The target is a bacterial GIY-YIG domain-containing protein with this sequence: MVRQRSWSVYLVRCGDGALYTGITTDVSRRFAQHQQNGGKGAKYLRGKGPLQIVFKKEIGRRGLALRIERKIKRLSKGRKEELIEQDDMIKHMVTQAKEEPGSLACRA

The starting binder is an antibody Fv with this sequence: VH: QITLKESGPTLVKPTQTLTLTCTVSGFSLDSYNVDWIRQPPGKALEWLGVIHVEGKTYYNAAFMSRLTITKDNSKNQVVLTMNNMDPVDTATYYCAREHTVQGPLDYWGQGTLVTVSS VL: DIQMTQSPSSLSASVGDRVTITCKASQDIDSVLAWYQQKPGKAPKLLIYDASSRYTGVPDRFSGSGYGTDFTFTISSLQPEDIATYFCQQDDDPPQTFGQGTKLEIK

Predicted complex (target, then binder):
Amino acid sequence: MVRQRSWSVYLVRCGDGALYTGITTDVSRRFAQHQQNGGKGAKYLRGKGPLQIVFKKEIGRRGLALRIERKIKRLSKGRKEELIEQDDMIKHMVTQAKEEPGSLACRA
Amino acid sequence: QITLKESGPTLVKPTQTLTLTCTVSGFSLDSYNVDWIRQPPGKALEWLGVIHVEGKTYYNAAFMSRLTITKDNSKNQVVLTMNNMDPVDTATYYCAREHTVQGPLDYWGQGTLVTVSS
Amino acid sequence: DIQMTQSPSSLSASVGDRVTITCKASQDIDSVLAWYQQKPGKAPKLLIYDASSRYTGVPDRFSGSGYGTDFTFTISSLQPEDIATYFCQQDDDPPQTFGQGTKLEIK
């Protein structure tokens, strides 16, 4: 079986309780970058510590992960909290994203 | 200044093993992934594989039985090894840096032509 | 593997012309497409990534659009230095694959 590079979606909780959504091929490494003062992490997260990974899910191909990331970013904070707590919510979002032609972001 | 440069033999006989070295400057292999790509004469570019900053490798399935990519971060070198070369493997071989850790290829080496013939 | 089909294979145009090149993916790749310029004997240069984002330092006469399977690359006003082969690349699903290229020449 050929191993392929796979993309994951994840959420980071900031010190003030806010949630950041991202995608990466390596959640642990990307999170370490967010915690470092070297400028490799997201600008939004600078000074927002302490940071905590509160959700991650392996998605697969990059286009699908981007589609999921866009869907999650459009959720209210309350619905993002539901996503963190309810295993079935992310599964439903992935199923819907696979059935959609193109990107929902292009329609905004 | 960001540079990548491929070096190694330009002529290889069928069945032999090709070894190419990509020497990088102006960025760290601790921070950027490096890909290998080739272009047969008159044909489209073909992606061969990538080595990630953590050392994990991913290969194009069409070549993975013959490919190994390794690196030495302290020497700024990424090494491609390709076994059992055939005349159809004649191509210009490139190494390239990913724009972000998992992004598009923003800097390429000038390439090295490898001819495989008797 | 995702096949990328470019058209046209070659193109001849005058300085100042609007040039359009298309790239079609064999499956939905969302917006995960890049465009490169390659001059004879030189390494490729990245122009456009994520279908429409211009890479740093790229003149604004170069643009890209599309999503899903159909993508377009445009040079709004052709300059003499734009003679090159242009090709697309998908990075949605491995292996990353490239279009066969469009050779652009000046009349």

The site spans two regions of the target. One joins the N-terminal residues Val2 to Trp7 with the strand, loop and helix from Ile23 to Gln33, and with Lys40. The other runs from Arg61 along a helix to Arg70 and takes in the C-terminal residues Glu100 to Arg107.

Binder residues are marked HC for heavy chain or LC for light chain and are numbered sequentially along each chain. Every structure here, and every verdict on whether a swap strengthens binding, weakens it or leaves it alone, comes from computation rather than measurement. Each design is compared with the baseline, the best sequence so far.

## Design 1: LC Asp30Glu

LC Asp30Glu lengthens an acidic side chain in CDR-L1 by one carbon, and predicted affinity falls. Neither the starting binder nor this variant can be placed on the target with confidence, so contacts cannot explain the difference. The starting sequence remains the baseline.

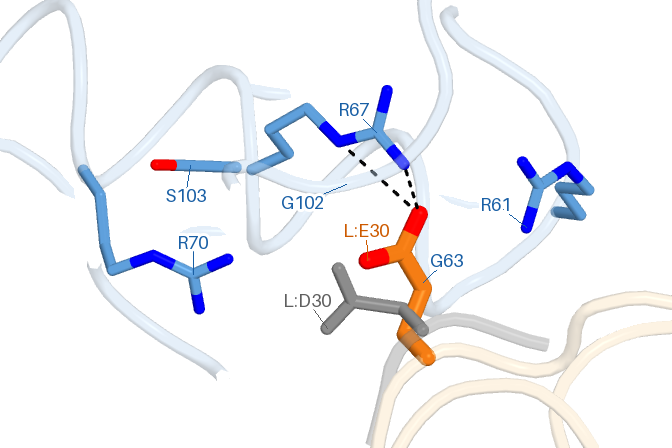
LC Asp30Glu, with the old side chain in gray, the new one in orange, and target residues including Arg61, Arg67 and Arg70 in blue. Only one of the repeated predictions is pictured each time, with dashes for its possible hydrogen bonds; a bond that most other predictions lack is treated as absent in the text.

## Design 2: HC His99Asp

With HC His99Asp in CDR-H3, predicted affinity rises. The complex now has a credible modelled arrangement, although the new aspartate makes no consistent contact with the target. A negative charge may suit a site rich in arginine, but no specific pairing accounts for the gain. The swap is carried forward.

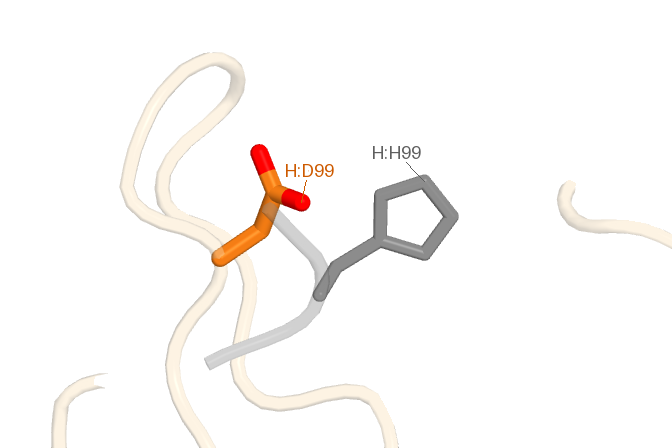
HC His99Asp, with no target residue close enough to be drawn.

## Design 3: LC Asp92Phe

Predicted affinity falls sharply with LC Asp92Phe in CDR-L3. In the baseline, the aspartate lies against target Arg61, forms a salt bridge with it, and hydrogen-bonds to the backbone of target Gly63. A phenyl ring can supply neither polar interaction, which may be why the model no longer settles on a binding arrangement. The aspartate stays.

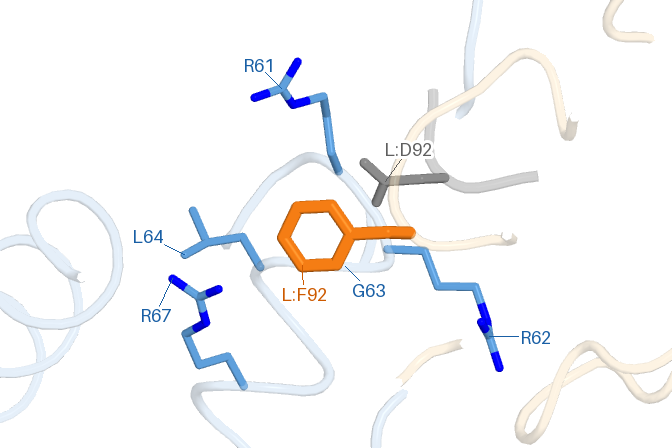
LC Asp92Phe beside target Arg61, Arg62, Gly63, Leu64 and Arg67.

## Design 4: HC Tyr58Phe

HC Tyr58Phe removes a hydroxyl from CDR-H2 and lowers predicted affinity. Both rings rest against target Arg3, Gln4 and Arg5, so the contacts do not explain the loss. The hydroxyl may simply be better suited to these polar surroundings. The baseline keeps its tyrosine.

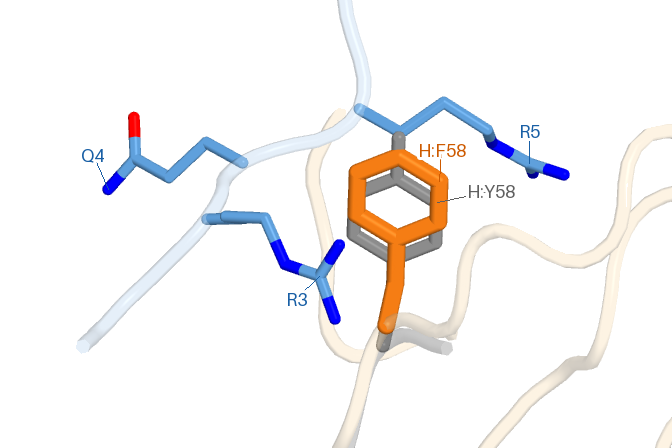
HC Tyr58Phe with target Arg3, Gln4 and Arg5.

## Design 5: HC Gln102Glu

HC Gln102Glu turns an amide in CDR-H3 into an acid, and predicted affinity rises. The glutamine has a backbone hydrogen bond to target Arg62, whereas the glutamate only grazes that residue.

The new contacts appear elsewhere. The backbone of HC Ser31 hydrogen-bonds to target Lys40, HC Tyr32 settles against the same lysine, and HC Thr100 hydrogen-bonds to target Gln33. The benefit may therefore be indirect, coming from better seating of the heavy-chain loops or a better overall charge match. This swap joins HC His99Asp in the baseline.

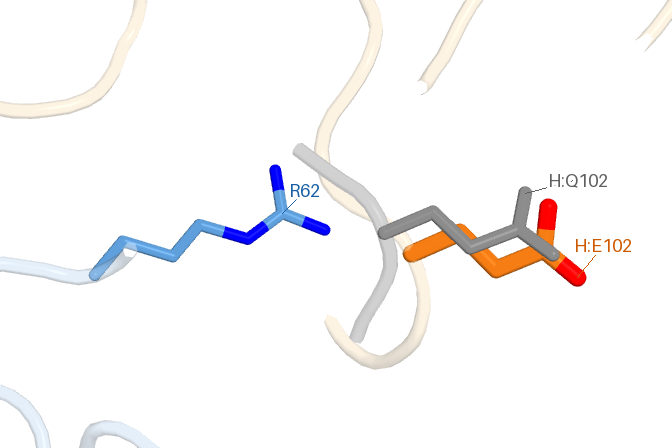
HC Gln102Glu beside target Arg62.

## Design 6: HC Thr100Trp

When HC Thr100Trp puts a large aromatic group into CDR-H3, predicted affinity falls. Threonine touches target Arg29 and hydrogen-bonds to Gln33, while tryptophan leans on target Gly39 and Lys40.

HC Glu102 picks up contacts with target Trp7 and Thr24, but two baseline salt bridges disappear: HC Glu54 to target Arg29, and HC Asp99 to target Lys40. The bulky ring seems to rearrange its surroundings at a net cost, and it is not kept.

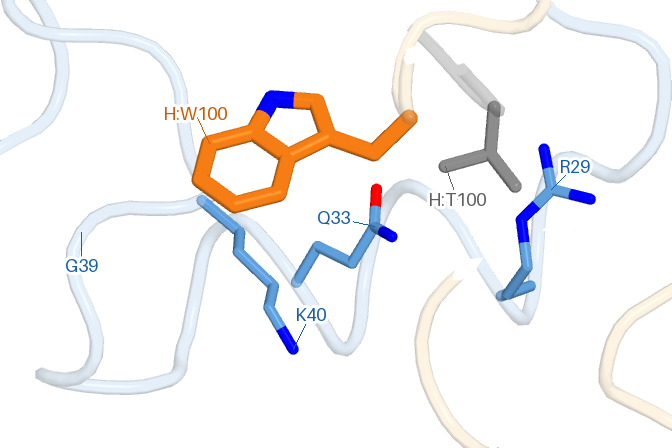
HC Thr100Trp among target Arg29, Gln33, Gly39 and Lys40.

## Design 7: LC Ile29Ser

LC Ile29Ser in CDR-L1 brings a large fall in predicted affinity. Isoleucine only brushes target Gly63 and serine has no lasting contact, so little changes directly. Farther away, however, the salt bridges from HC Glu54 to target Arg29 and from HC Asp99 to target Lys40 are lost, and HC Lys56 comes near the like-charged target Arg3.

A hydrophobic residue at this point in CDR-L1 commonly faces inward and supports the loop, so serine may disturb how the whole binder sits. Isoleucine is retained.

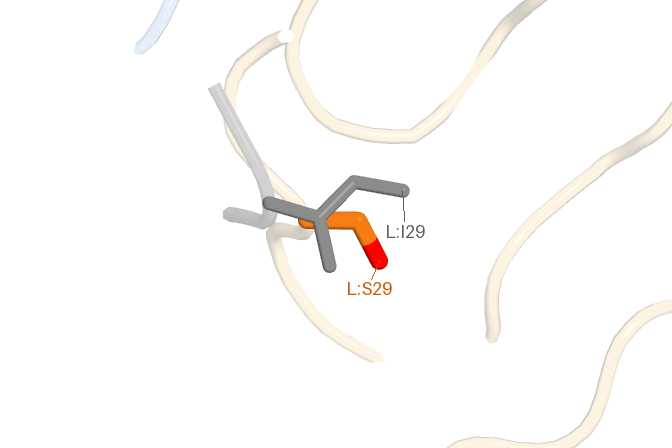
LC Ile29Ser, with no target residue near enough to appear.

## Design 8: LC Asp92Leu

With LC Asp92Leu, predicted affinity drops steeply. In the current baseline, this CDR-L3 aspartate pairs with target Arg61, bonds to the backbone of target Gly63, and shares a backbone-to-backbone hydrogen bond with target Arg62. The leucine variant yields no reliable complex. Leucine branches much as aspartate does, which suggests that shape cannot stand in for the carboxylate. The baseline is unchanged.

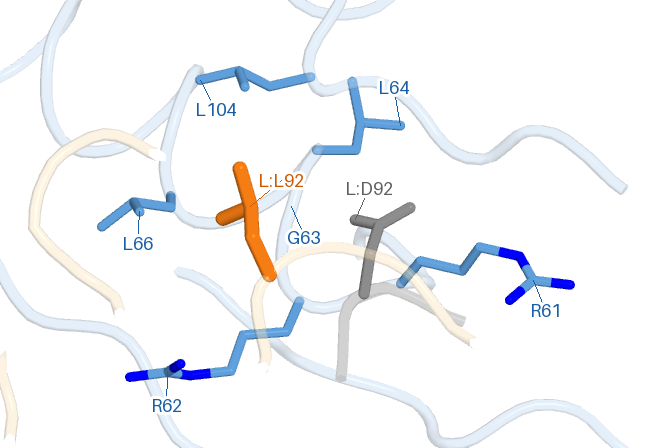
LC Asp92Leu with target residues including Arg61, Arg62, Gly63 and Leu64.

## Design 9: LC Asp28Asn

LC Asp28Asn removes a charge from CDR-L1 and leaves predicted affinity about the same. Aspartate forms a salt bridge with target Arg67 and lies against Gly102, while asparagine makes only glancing contact with those two and target Arg61.

Nearby, LC Asp30 trades a salt bridge with target Arg70 for one with Arg61, and LC Tyr67 loses its hydrogen bonds to target Arg67 and Arg70. The new pairing may offset some of the losses, since several arginines are within reach. With no clear gain, the swap is left out.

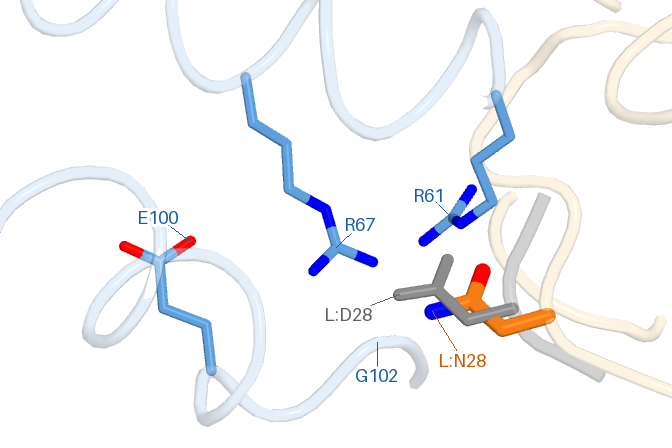
LC Asp28Asn near target Arg61, Arg67, Glu100 and Gly102.

## Design 10: HC Thr100Glu

Predicted affinity rises with HC Thr100Glu in CDR-H3. Where threonine touches target Arg29 and bonds to Gln33, glutamate forms a salt bridge with Arg29. It also fits against target Trp7 and Thr24 and hydrogen-bonds to Thr24, Thr25 and the Thr25 backbone.

HC His52 and HC Glu54 gain contact with target Thr25 and Asp26, respectively, while HC Val101 leaves target Arg30 and Lys40. Glutamate appears to combine the reach and charge needed for this cluster of hydrogen-bond donors, as neither threonine nor tryptophan does. The swap enters the baseline.

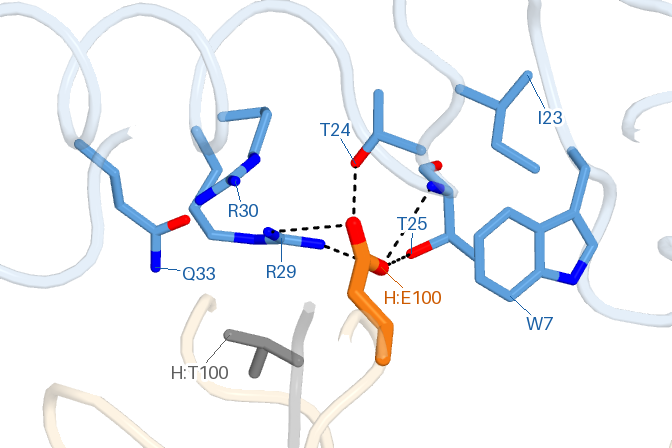
HC Thr100Glu with target residues including Trp7, Thr24, Thr25, Arg29 and Gln33.

## Design 11: LC Asp92Trp

LC Asp92Trp sends predicted affinity far below the baseline. The aspartate's hold on target Arg61, Arg62 and Gly63 gives way to a complex that cannot be modelled with confidence. Tryptophan can stack against arginine in other settings, but here it apparently cannot replace a compact, charged hydrogen-bond acceptor. The swap is dropped.

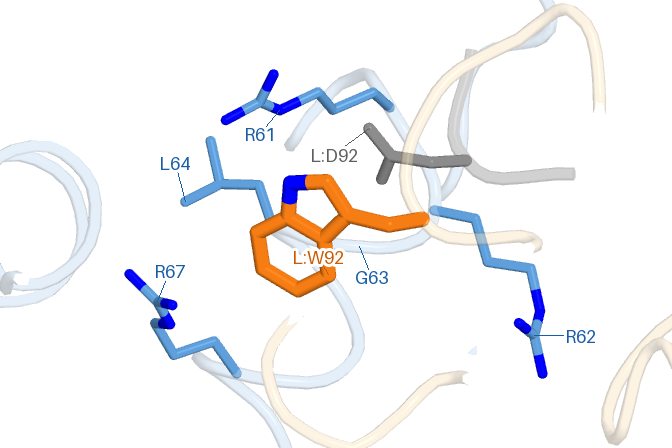
LC Asp92Trp alongside target Arg61, Arg62, Gly63, Leu64 and Arg67.

## Design 12: LC Asp91Pro

LC Asp91Pro, also in CDR-L3, causes a large fall in predicted affinity. Aspartate forms a salt bridge with target Arg5, whereas proline offers that residue only a hydrogen bond from its backbone. HC His52 also loses its bond to target Arg5 and its contact with Thr25.

A few contacts form elsewhere, including LC Tyr67 against target Cys106. They probably cannot repay the missing charge and the constraint that proline places on the loop. Aspartate remains.

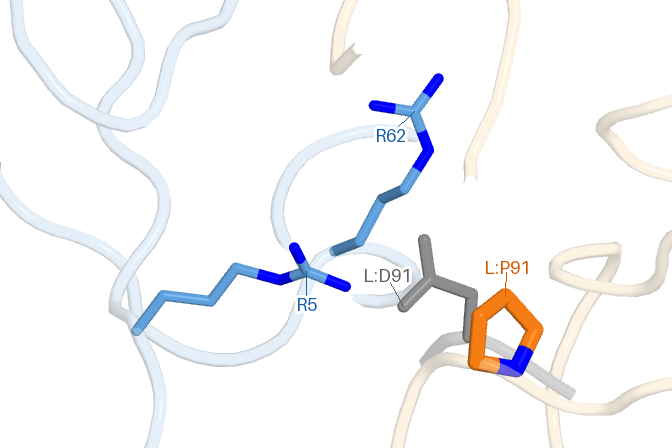
LC Asp91Pro with target Arg5 and Arg62.

## Design 13: HC Asp99Pro

HC Asp99Pro in CDR-H3 lowers predicted affinity. The baseline aspartate forms a salt bridge with target Lys40, but proline finds no stable partner, and HC Tyr32 loses contact with that lysine too. Although HC Glu100 gains a hydrogen bond to target Gln33, the looser hold on Lys40 is a plausible cause of the decline. Aspartate, now ahead of both histidine and proline, stays.

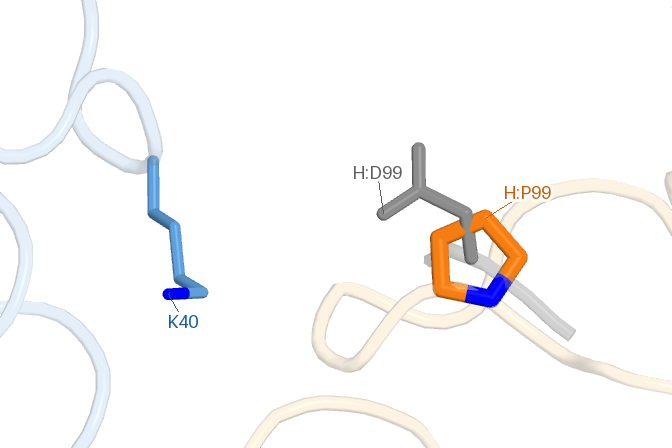
HC Asp99Pro beside target Lys40.

## Design 14: LC Asp92Gln

With LC Asp92Gln, predicted affinity falls a long way. Glutamine still lies against target Arg61 and bonds to the Gly63 backbone, but the salt bridge and the backbone bond with target Arg62 are gone. The binder shifts on the target, bringing LC Asp50 against target Leu66 and costing HC His52 its bond to target Arg5.

Polarity alone thus seems insufficient. Together with the three hydrophobic replacements, this points to a need for negative charge, perhaps on a short side chain. The baseline stands.

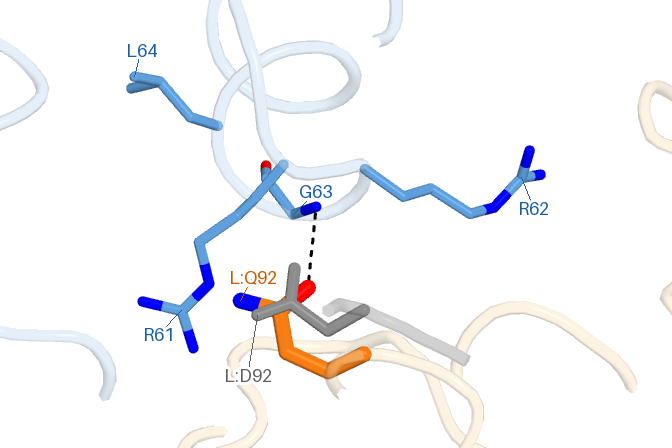
LC Asp92Gln near target Arg61, Arg62, Gly63 and Leu64.

## Design 15: HC Glu54Tyr

HC Glu54Tyr in CDR-H2 cuts predicted affinity sharply. Glutamate forms a salt bridge with target Arg29 while sitting against the like-charged target Asp26. Tyrosine removes that possible repulsion and still touches Arg29, but it cannot form the salt bridge.

Other contacts reshuffle, with HC Glu100 gaining target Gln33 and losing Trp7, and HC Tyr32 losing target Lys40. The attraction to target Arg29 seems to outweigh the cost of an acidic neighbour, and glutamate is kept.

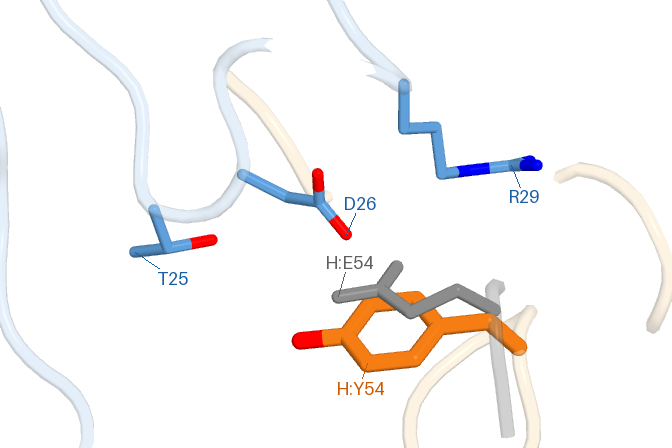
HC Glu54Tyr with target Thr25, Asp26 and Arg29.

## Design 16: HC His52Phe

Predicted affinity falls with HC His52Phe in CDR-H2. Histidine hydrogen-bonds to target Arg5 and rests on Thr25. Phenylalanine lies against target Arg5 and Arg29 but has no ring nitrogen to make the bond. HC Glu100 also loses its packing against target Trp7 and Thr24, suggesting that the smaller, polar ring helps its neighbours fit. Histidine stays in the baseline.

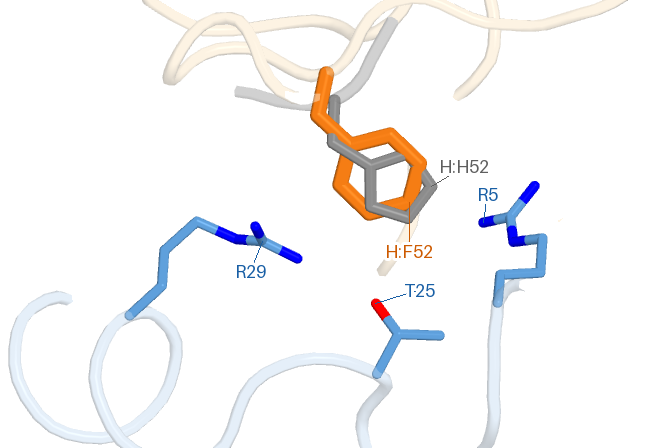
HC His52Phe among target Arg5, Thr25 and Arg29.

## Design 17: LC Asp91Ser

LC Asp91Ser places a small, neutral side chain in CDR-L3, and predicted affinity falls. The salt bridge to target Arg5 disappears, leaving serine in faint contact with target Arg62. HC Lys56 and HC Tyr58 gain contact with target Arg3, while HC Glu100 loses its hydrogen bond to target Thr24.

The penalty is milder than with proline, plausibly because serine removes the charge without also restricting the backbone. The swap is not adopted.

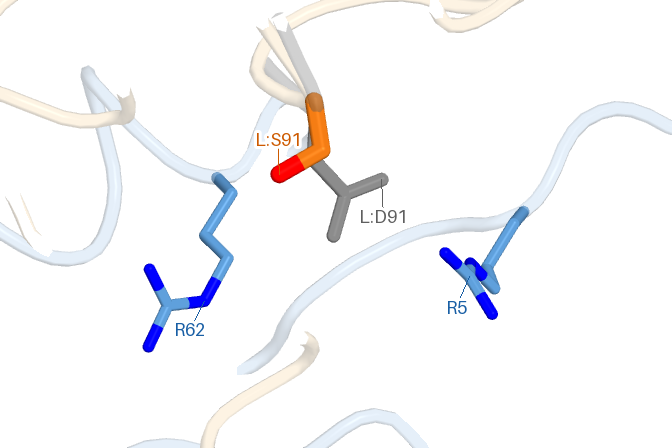
LC Asp91Ser beside target Arg5 and Arg62.

## Design 18: LC Asp91Arg

Reversing the charge with LC Asp91Arg produces a steep fall in predicted affinity. In place of the salt bridge, a positive side chain now sits close to target Arg5. Heavy-chain contacts with target Trp7, Asp26 and Lys40 are lost as well. Repulsion and added bulk could explain why arginine costs more than serine. The baseline keeps its aspartate.

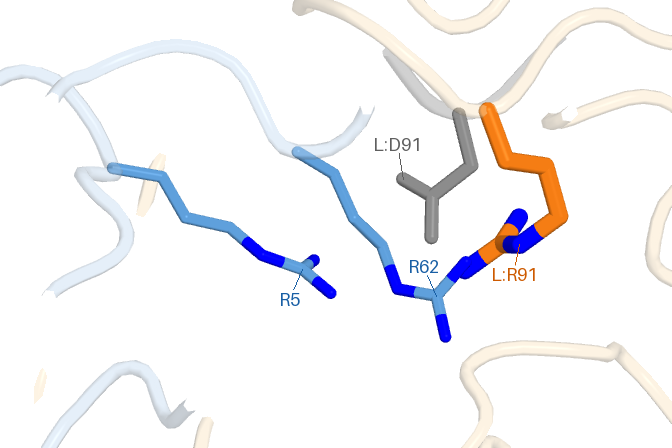
LC Asp91Arg near target Arg5 and Arg62.

## The resulting binder

The best design carries HC His99Asp, HC Thr100Glu and HC Gln102Glu, all in CDR-H3. Its predicted affinity is far above that of the starting binder, and its interface is modelled with confidence.

Its sequence is: VH: QITLKESGPTLVKPTQTLTLTCTVSGFSLDSYNVDWIRQPPGKALEWLGVIHVEGKTYYNAAFMSRLTITKDNSKNQVVLTMNNMDPVDTATYYCAREDEVEGPLDYWGQGTLVTVSS VL: DIQMTQSPSSLSASVGDRVTITCKASQDIDSVLAWYQQKPGKAPKLLIYDASSRYTGVPDRFSGSGYGTDFTFTISSLQPEDIATYFCQQDDDPPQTFGQGTKLEIK

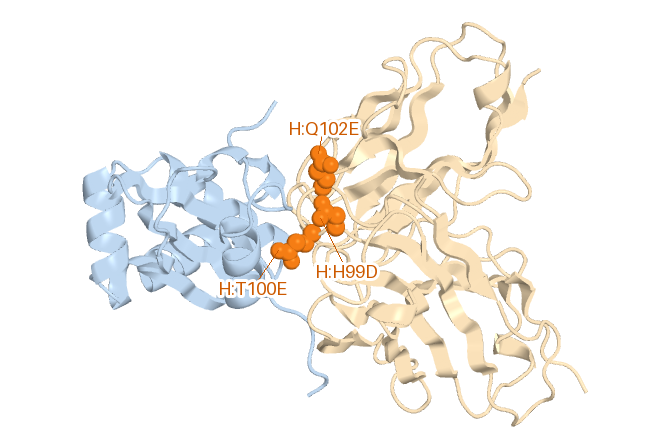
The whole final complex, with the target in pale blue, the binder in pale orange, and side chains that differ from the start as orange spheres.

The predictions favor acidic side chains placed to meet this target's arginines and Lys40. In CDR-L3, that means LC Asp91 facing target Arg5, and LC Asp92 engaging target Arg61 and the backbone just beyond it. In the heavy chain, HC Glu54 and HC Glu100 share target Arg29, with HC Glu100 also reaching target Thr24 and Thr25, while HC Asp99 pairs with target Lys40. HC Glu102 is preferred over glutamine despite having little direct contact.

Further salt bridges link HC Glu98 to target Arg5 and LC Asp50 to target Arg62, though no swap tests them. LC Asp30 meets target Arg67 and Arg70. Not every acid is essential, since LC Asp28 tolerates asparagine.

Around these charges, the predictions favor polar rings at HC His52 and HC Tyr58, and a hydrophobic side chain at LC Ile29, probably for loop support. They argue against replacing the key acids with neutral, aromatic or proline residues, and against putting a positive charge beside target Arg5. The aspartates at LC 91 and LC 92 are the clearest ones to preserve, because every replacement tried there lowers predicted affinity.